Candidate minibinders against a DUF6265 family protein from Phenylobacterium

The most distinctive residue of the site was an arginine in a loop of the target, a positive charge that the starting binder met with two acids and a tyrosine. The target was a DUF6265 family protein from Phenylobacterium, and the binder was a minibinder of 93 residues. Every structure was modelled, and every verdict on binding was a prediction drawn from the computed interface; nothing was measured.

Target sequence: MRFLLAGAAALSLAASTGWAAEPTDPLAWYDGTWCTPVGPRQICERWGPPMAGLKVGTSQAVKDGKTVEIELVTIDISGPRAQVQVSINGRPPIPFAETARTATSMTFENPNHDYPQRIRYWREGELLKAEISMLDGSRANGWSYTRVQ

Starting binder sequence: DDELIVDVNVVTDPDDEEPGFQYQDYDFYDEDGNELDEADLDDVDVPIWRDGDNVNVEVTAGDNEVEVTSPLEDVEDDGRRVRRARLRIRVRR

Modelled complex:
Amino acid sequence: MRFLLAGAAALSLAASTGWAAEPTDPLAWYDGTWCTPVGPRQICERWGPPMAGLKVGTSQAVKDGKTVEIELVTIDISGPRAQVQVSINGRPPIPFAETARTATSMTFENPNHDYPQRIRYWREGELLKAEISMLDGSRANGWSYTRVQ
Amino acid sequence: DDELIVDVNVVTDPDDEEPGFQYQDYDFYDEDGNELDEADLDDVDVPIWRDGDNVNVEVTAGDNEVEVTSPLEDVEDDGRRVRRARLRIRVRR
Repeated sequence: MRFLLAGAAALSLAASTGWAAEPTDPLAWYDGTWCTPVGPRQICERWGPPMAGLKVGTSQAVKDGKTVEIELVTIDISGPRAQVQVSINGRPPIPFAETARTATSMTFENPNHDYPQRIRYWREGELLKAEISMLDGSRANGWSYTRVQ
Repeated sequence: DDELIVDVNVVTDPDDEEPGFQYQDYDFYDEDGNELDEADLDDVDVPIWRDGDNVNVEVTAGDNEVEVTSPLEDVEDDGRRVRRARLRIRVRR
């Protein structure tokens, strides 16, 4: 039943498989389901690995048992600087361009947007942290998420 | 031609000076006091930010904008110390 493949011990396959074509995901630290604490209003973000250089994620806010806001977000990582598109409740997307990244953080900016102009995400241990602000860091607001899956 | 009413409630720990709040929420009402569904308010934005001991809220509704500042007050809630601000903002829509 399971022995159909046992005779193919030609290990040349193992040597050649070192060239898996999939690019490394520089934002894999962001994958998962992340939620703010339970409360009257809760936000969850859902992210997974990219396909064809594009990560697609969502943010969903729930209040009093009802969804009150949905974001669809794409992050194009196929180029040297990631490009983000944020669509809130089906509205036309707002673009942001990557201006900084580390192994566990990312910064996206749009100087032509009213607010926010800067979006930052980073890990602190098991937490995912988010901050939005003006370009110079003024008018900052932020959230802390824990992984729920 | 009607007014939009936005109630903002924020709570944070008294020792926390980082951006954000332990709790931040807002509700929307028409001028008659009927609660509005946030999902139907696609021309409204409610940025919230902290500046020292103050909370700032900017409500944008279409072409109209109102900004309000309120201090964070130290209060006790069930034996715990918290800092809280509650704001009511009216903007023509």

That arginine was the target's R41. In the starting design, the binder's D25 and E38 formed salt bridges with it, and Y26 hydrogen-bonded to it and lay against it. D25 and D27 also paired with the target's K63. Further along, the binder's P19, Q24, I48 and W49 met a target stretch running from R139 to W143, while P47 rested on the target's Y115. Each candidate below was compared with the best design so far.

The first candidate carried D to Q at position 25, in a binder strand. D25 had packed against the target's R41 and K63 and formed salt bridges with both. In the model, this mutation rendered the binder less sticky toward the target, so D25 was kept. Q25 only grazed the target's P40 and K63. Glutamine is polar but uncharged, so the likely cost was the loss of charge pairing with two basic residues.

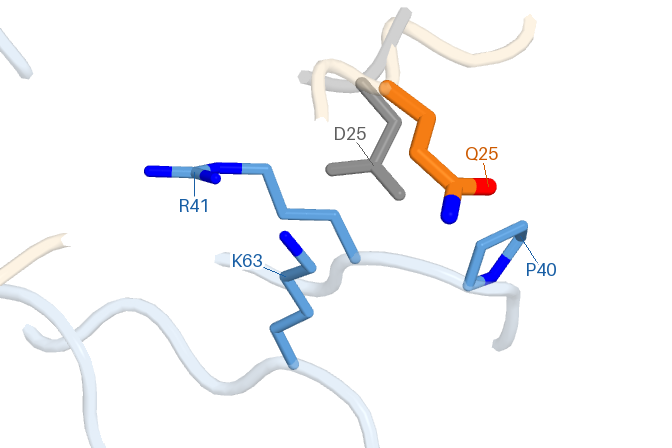
Close-up of D to Q at position 25, with the old side chain in gray, the new one in orange and the target's P40, R41 and K63 in blue. Each close-up shows one of several predicted models, with close polar atoms joined by dashes; some don't hold up in repeat predictions, and the text doesn't count them.

The next candidate carried I to Y at position 48, in another binder strand, where the backbone of I48 hydrogen-bonded to the target's N141. The mutation was expected to weaken binding, and I48 stayed. The backbone hydrogen bond survived in Y48, but elsewhere Q24 lost its hydrogen bond to N141 and D25 its salt bridge with R41. The larger tyrosine side chain may have disturbed these neighbors.

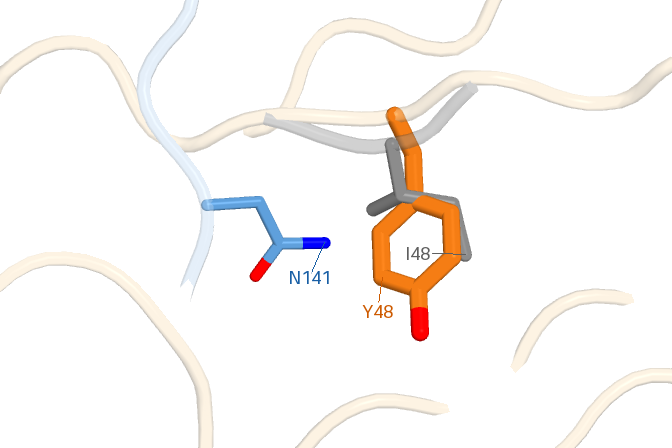
Close-up of I to Y at position 48, with the target's N141.

The same position was then changed from I to H, again replacing a residue whose backbone held the target's N141. If this mutation were applied to the binder, binding was predicted to stay about flat, and the best design so far did not change. H48 kept the backbone hydrogen bond, and the binder's F21 now packed on N141. Histidine is smaller than tyrosine, which may be why the neighboring contacts held.

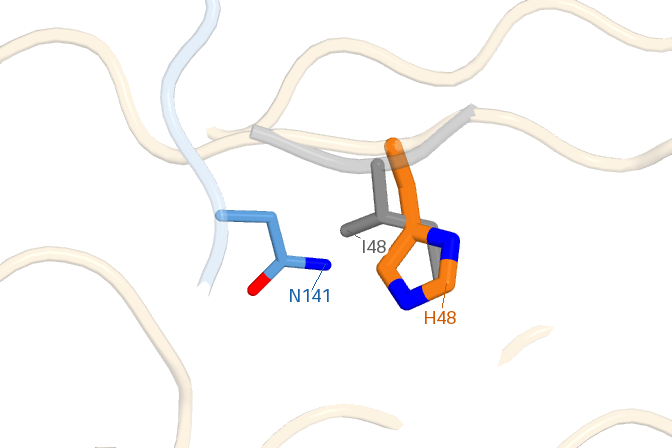
Close-up of I to H at position 48, with the target's N141.

Two mutations came together in the following candidate: F to H at position 21, in a loop, and E to Q at position 67, in a strand. F21 had lightly touched the target's N141 and G142, and E67 had brushed R139. In the model, the pair rendered the binder far less sticky toward the target, and neither was carried forward. H21 reached only G142, Q67 had no steady contact, and P19 lost its packing on N141. Swapping a greasy ring for a more polar one may have hurt, but the two changes could not be separated here.

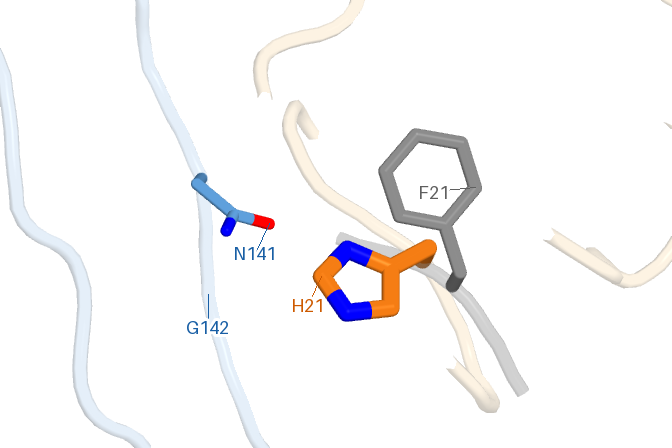
Close-up of F to H at position 21, with the target's N141 and G142.

Another paired candidate combined P to I at position 47 with D to E at position 51, both in the same binder strand. P47 had packed on the target's Y115, whereas D51 had no steady contact. Together they were expected to improve binding, and both were carried forward in a new best design. I47 still packed on Y115, and E51 still touched nothing steadily. Isoleucine offers a larger greasy surface than proline, a plausible benefit beside an aromatic ring, though the share owed to E51 was unknown.

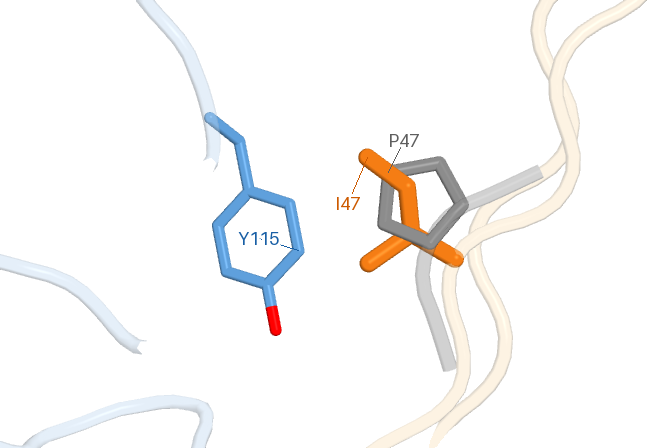
Close-up of P to I at position 47, with the target's Y115.

Next came E to A at position 18, in a loop, with R to F at position 50, in a strand. E18 had a salt bridge with the target's K129 but also sat near the like-charged E124; R50 paired backbone to backbone with A140. If both mutations were applied to the binder, binding was predicted to go down, so both original residues stayed. A18 lost its contacts. F50 kept the backbone pairing and packed on N141, but Q24 lost its packing on W143 and W49 its packing on A140. Those losses may have outweighed the new aromatic contact, with the blame unassigned between the two changes.

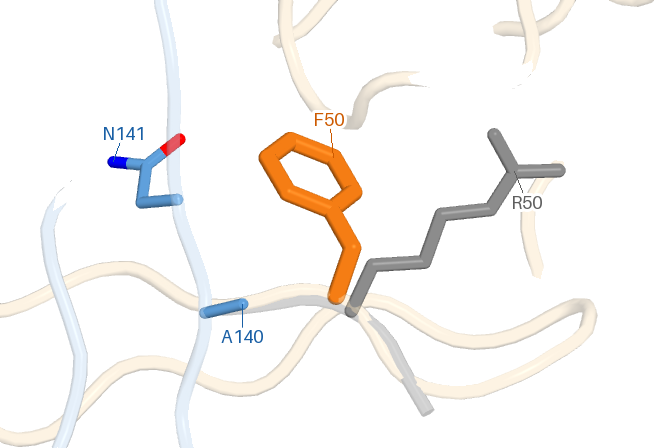
Close-up of R to F at position 50, with the target's A140 and N141.

The next pair was D to P at position 25 and I to V at position 47. D25 had packed on the target's R41 and formed salt bridges with R41 and K63, while I47 had packed on Y115. In the model, the two together rendered the binder far less sticky toward the target, and neither was kept. P25 made no steady contact, V47 still packed on Y115, and the whole pose shifted, with Q24 losing W143 and D42 losing its backbone hydrogen bond to R91. Proline cannot supply the negative charge that had faced R41 and K63, a likely part of the loss.

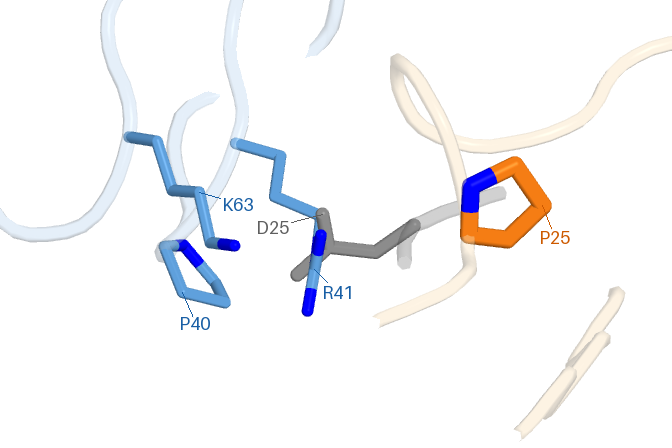
Close-up of D to P at position 25, with the target's P40, R41 and K63.

A single mutation followed, F to R at position 21, where F21 had lightly touched the target's N141 and G142. It was expected to weaken binding, and F21 was retained. R21 had no steady contact; P19 lost its packing on A140 and N141, and Q24 lost W143. A charged side chain probably suited this spot less well than a greasy ring.

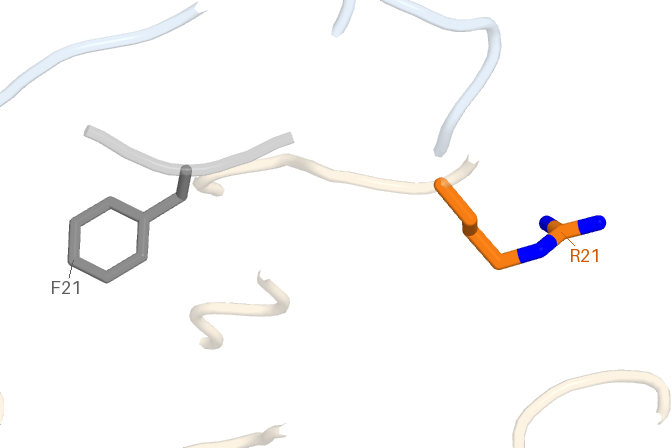
Close-up of F to R at position 21, with the old binder laid onto the new pose and no target residue near enough to be drawn.

Position 21 changed again, from F to N, alongside E to P at position 38 in another loop. F21 had its light touch on N141 and G142, and E38 had a salt bridge with the target's R41 and packed on the target's V68. If both were applied to the binder, binding was predicted to go down sharply, and both were dropped. N21 gained a hydrogen bond to N141 and backbone pairing with G142, yet P38 had no steady contact and the pose shifted. Losing an acid opposite R41 may have cost more than asparagine gained, although the effects remained entangled.

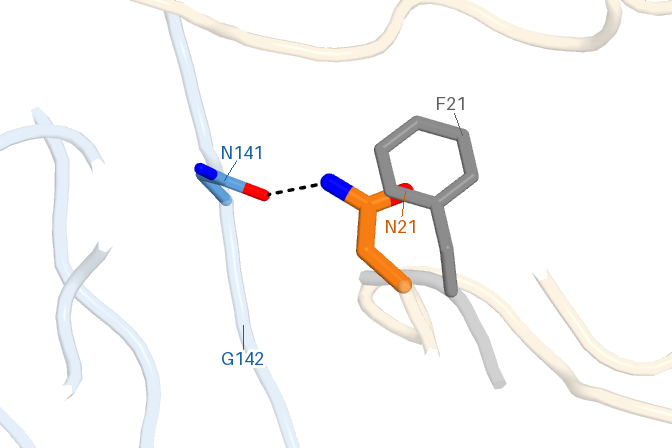
Close-up of F to N at position 21, with the target's N141 and G142.

The next candidate carried Y to Q at position 23, in the strand that also holds D25. Y23 had packed on the target's P40. In the model, this mutation rendered the binder stickier toward the target, and Q23 became part of the best design so far. Q23 made only light contact with V38, G39 and P40. D25 gained packing on P40 but lost its salt bridge with R41, while D27 no longer sat close to the like-charged D64. The contacts did not clearly explain the gain; relief of that repulsion was one possibility.

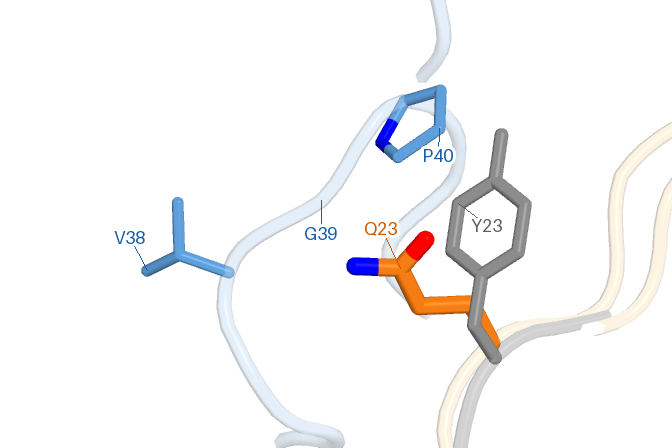
Close-up of Y to Q at position 23, with the target's V38, G39 and P40.

E to G at position 18 was then combined with V to T at position 68 of the binder. E18 had paired with the target's K129 while lying near E124, and the binder's V68 had no steady contact. The combination was expected to leave binding about as it was, and neither mutation was carried forward. G18 and T68 made no steady contact, though P19 now packed on the target's E131. At E18, attraction to K129 and repulsion from E124 may have largely offset each other.

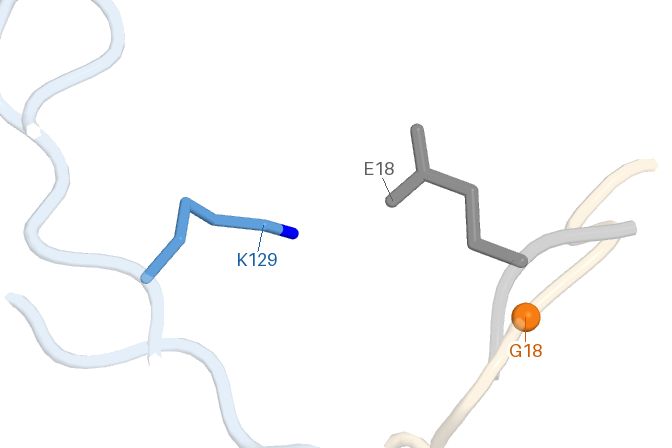
Close-up of E to G at position 18, with the target's K129.

At position 67, E was changed to V. E67 had formed a salt bridge with the target's R139. If this mutation were applied to the binder, binding was predicted to stay roughly flat, and E67 remained. V67 had no steady contact. The binder's E58 also paired with R139, which may have made the second acid dispensable.

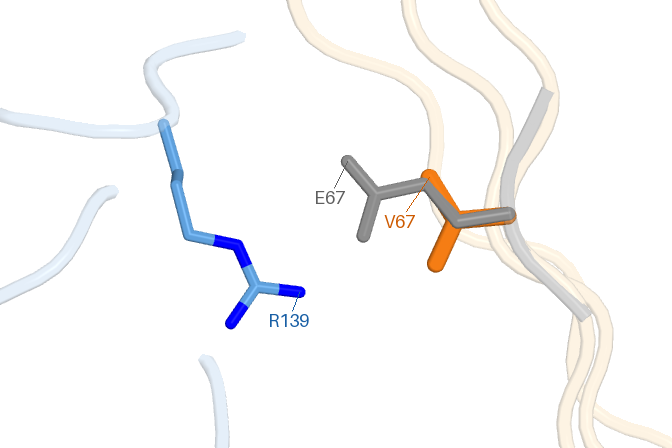
Close-up of E to V at position 67, with the target's R139.

A loop candidate carried D to P at position 42, where D42 had only brushed the target's R91. In the model, it rendered the binder neither clearly more nor clearly less sticky toward the target, and D42 stayed. P42 gained a backbone hydrogen bond to R91, but R50 lost its backbone pairing with A140. The gain and the loss may have balanced.

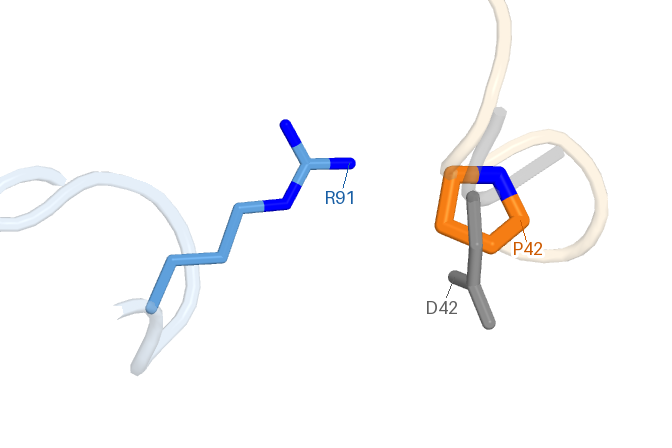
Close-up of D to P at position 42, with the target's R91.

Position 50 was revisited with R to Q. R50 had paired backbone to backbone with the target's A140. The mutation was expected to weaken binding, and R50 was kept. Q50 preserved that pairing, but E18 lost its salt bridge with K129, P19 lost its packing on N141, and D27 again lay near D64. Glutamine lacks arginine's positive charge, which may have mattered in so acidic a binder.

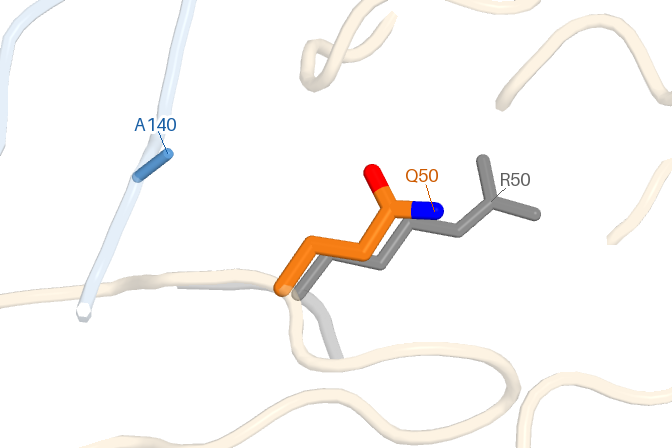
Close-up of R to Q at position 50, with the target's A140.

A to V at position 61 altered a strand residue with no steady target contact. If it were applied to the binder, binding was predicted to stay about flat, and A61 remained. V61 touched nothing steadily either, consistent with a small change in size away from the interface.

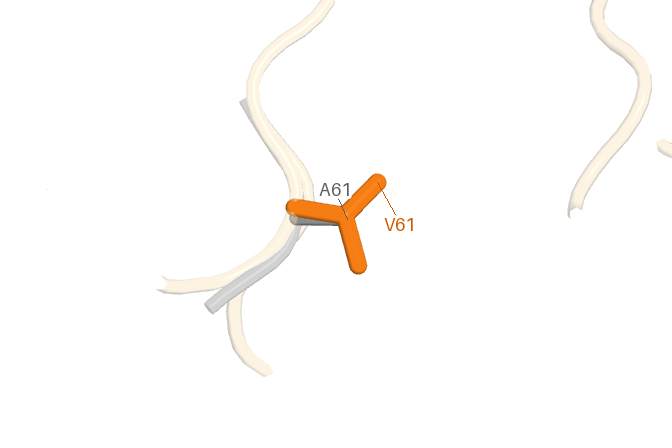
Close-up of A to V at position 61, with no target residue near enough to be drawn.

G to D at position 20, in a loop, was joined by R to V at position 90, in a strand. G20 had lightly touched the target's N141 and G142, and R90 had no steady contact. In the model, the pair rendered the binder far less sticky toward the target, and neither was adopted. D20 gained a salt bridge with K129, packing on G142 and W143, and a hydrogen bond to S144, while E18 lost its pairing with K129. These contacts did not explain so large a drop, and the two changes were not separated.

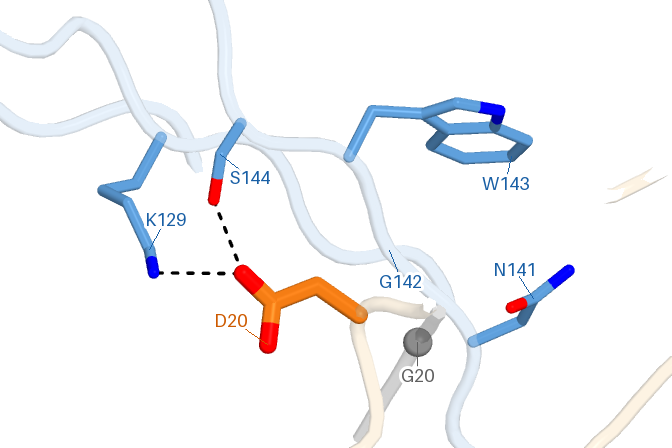
Close-up of G to D at position 20, with the target's K129, N141, G142, W143 and S144.

The best design overall was therefore the starting binder with P to I at position 47, D to E at position 51 and Y to Q at position 23. It was predicted to bind far better than the start, with a confidently modelled interface.

Final binder sequence: DDELIVDVNVVTDPDDEEPGFQQQDYDFYDEDGNELDEADLDDVDVIIWREGDNVNVEVTAGDNEVEVTSPLEDVEDDGRRVRRARLRIRVRR

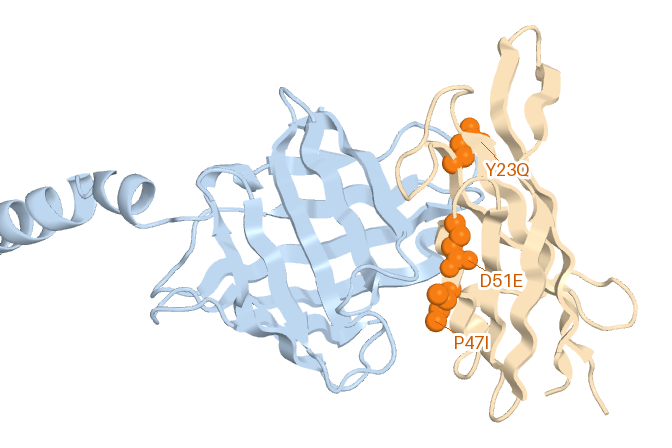
The whole final complex, with the target in pale blue, the binder in pale orange and the side chains that differ from the start as orange spheres.

For this target, the predictions favored an acidic binder face opposite R41 and K63. Aspartate at position 25 was the best supported choice, since glutamine alone weakened predicted binding and proline did so in a pair; E38 probably helped too, but was tested only alongside another change. Position 21 favored phenylalanine over arginine, and histidine and asparagine fared badly in pairs. Position 50 favored arginine over glutamine even though the backbone pairing survived. Beside Y115, isoleucine at position 47 was favored over proline, with some doubt because E51 arrived with it. Position 23 favored glutamine over tyrosine, so more packing was not always better. Position 48 accepted histidine but not the bulkier tyrosine, while positions 42, 61 and 67 tolerated the single changes tried in the later designs. The predictions advised against removing the acid at position 25 or placing a charge at position 21, and against judging a mutation by its new contacts alone.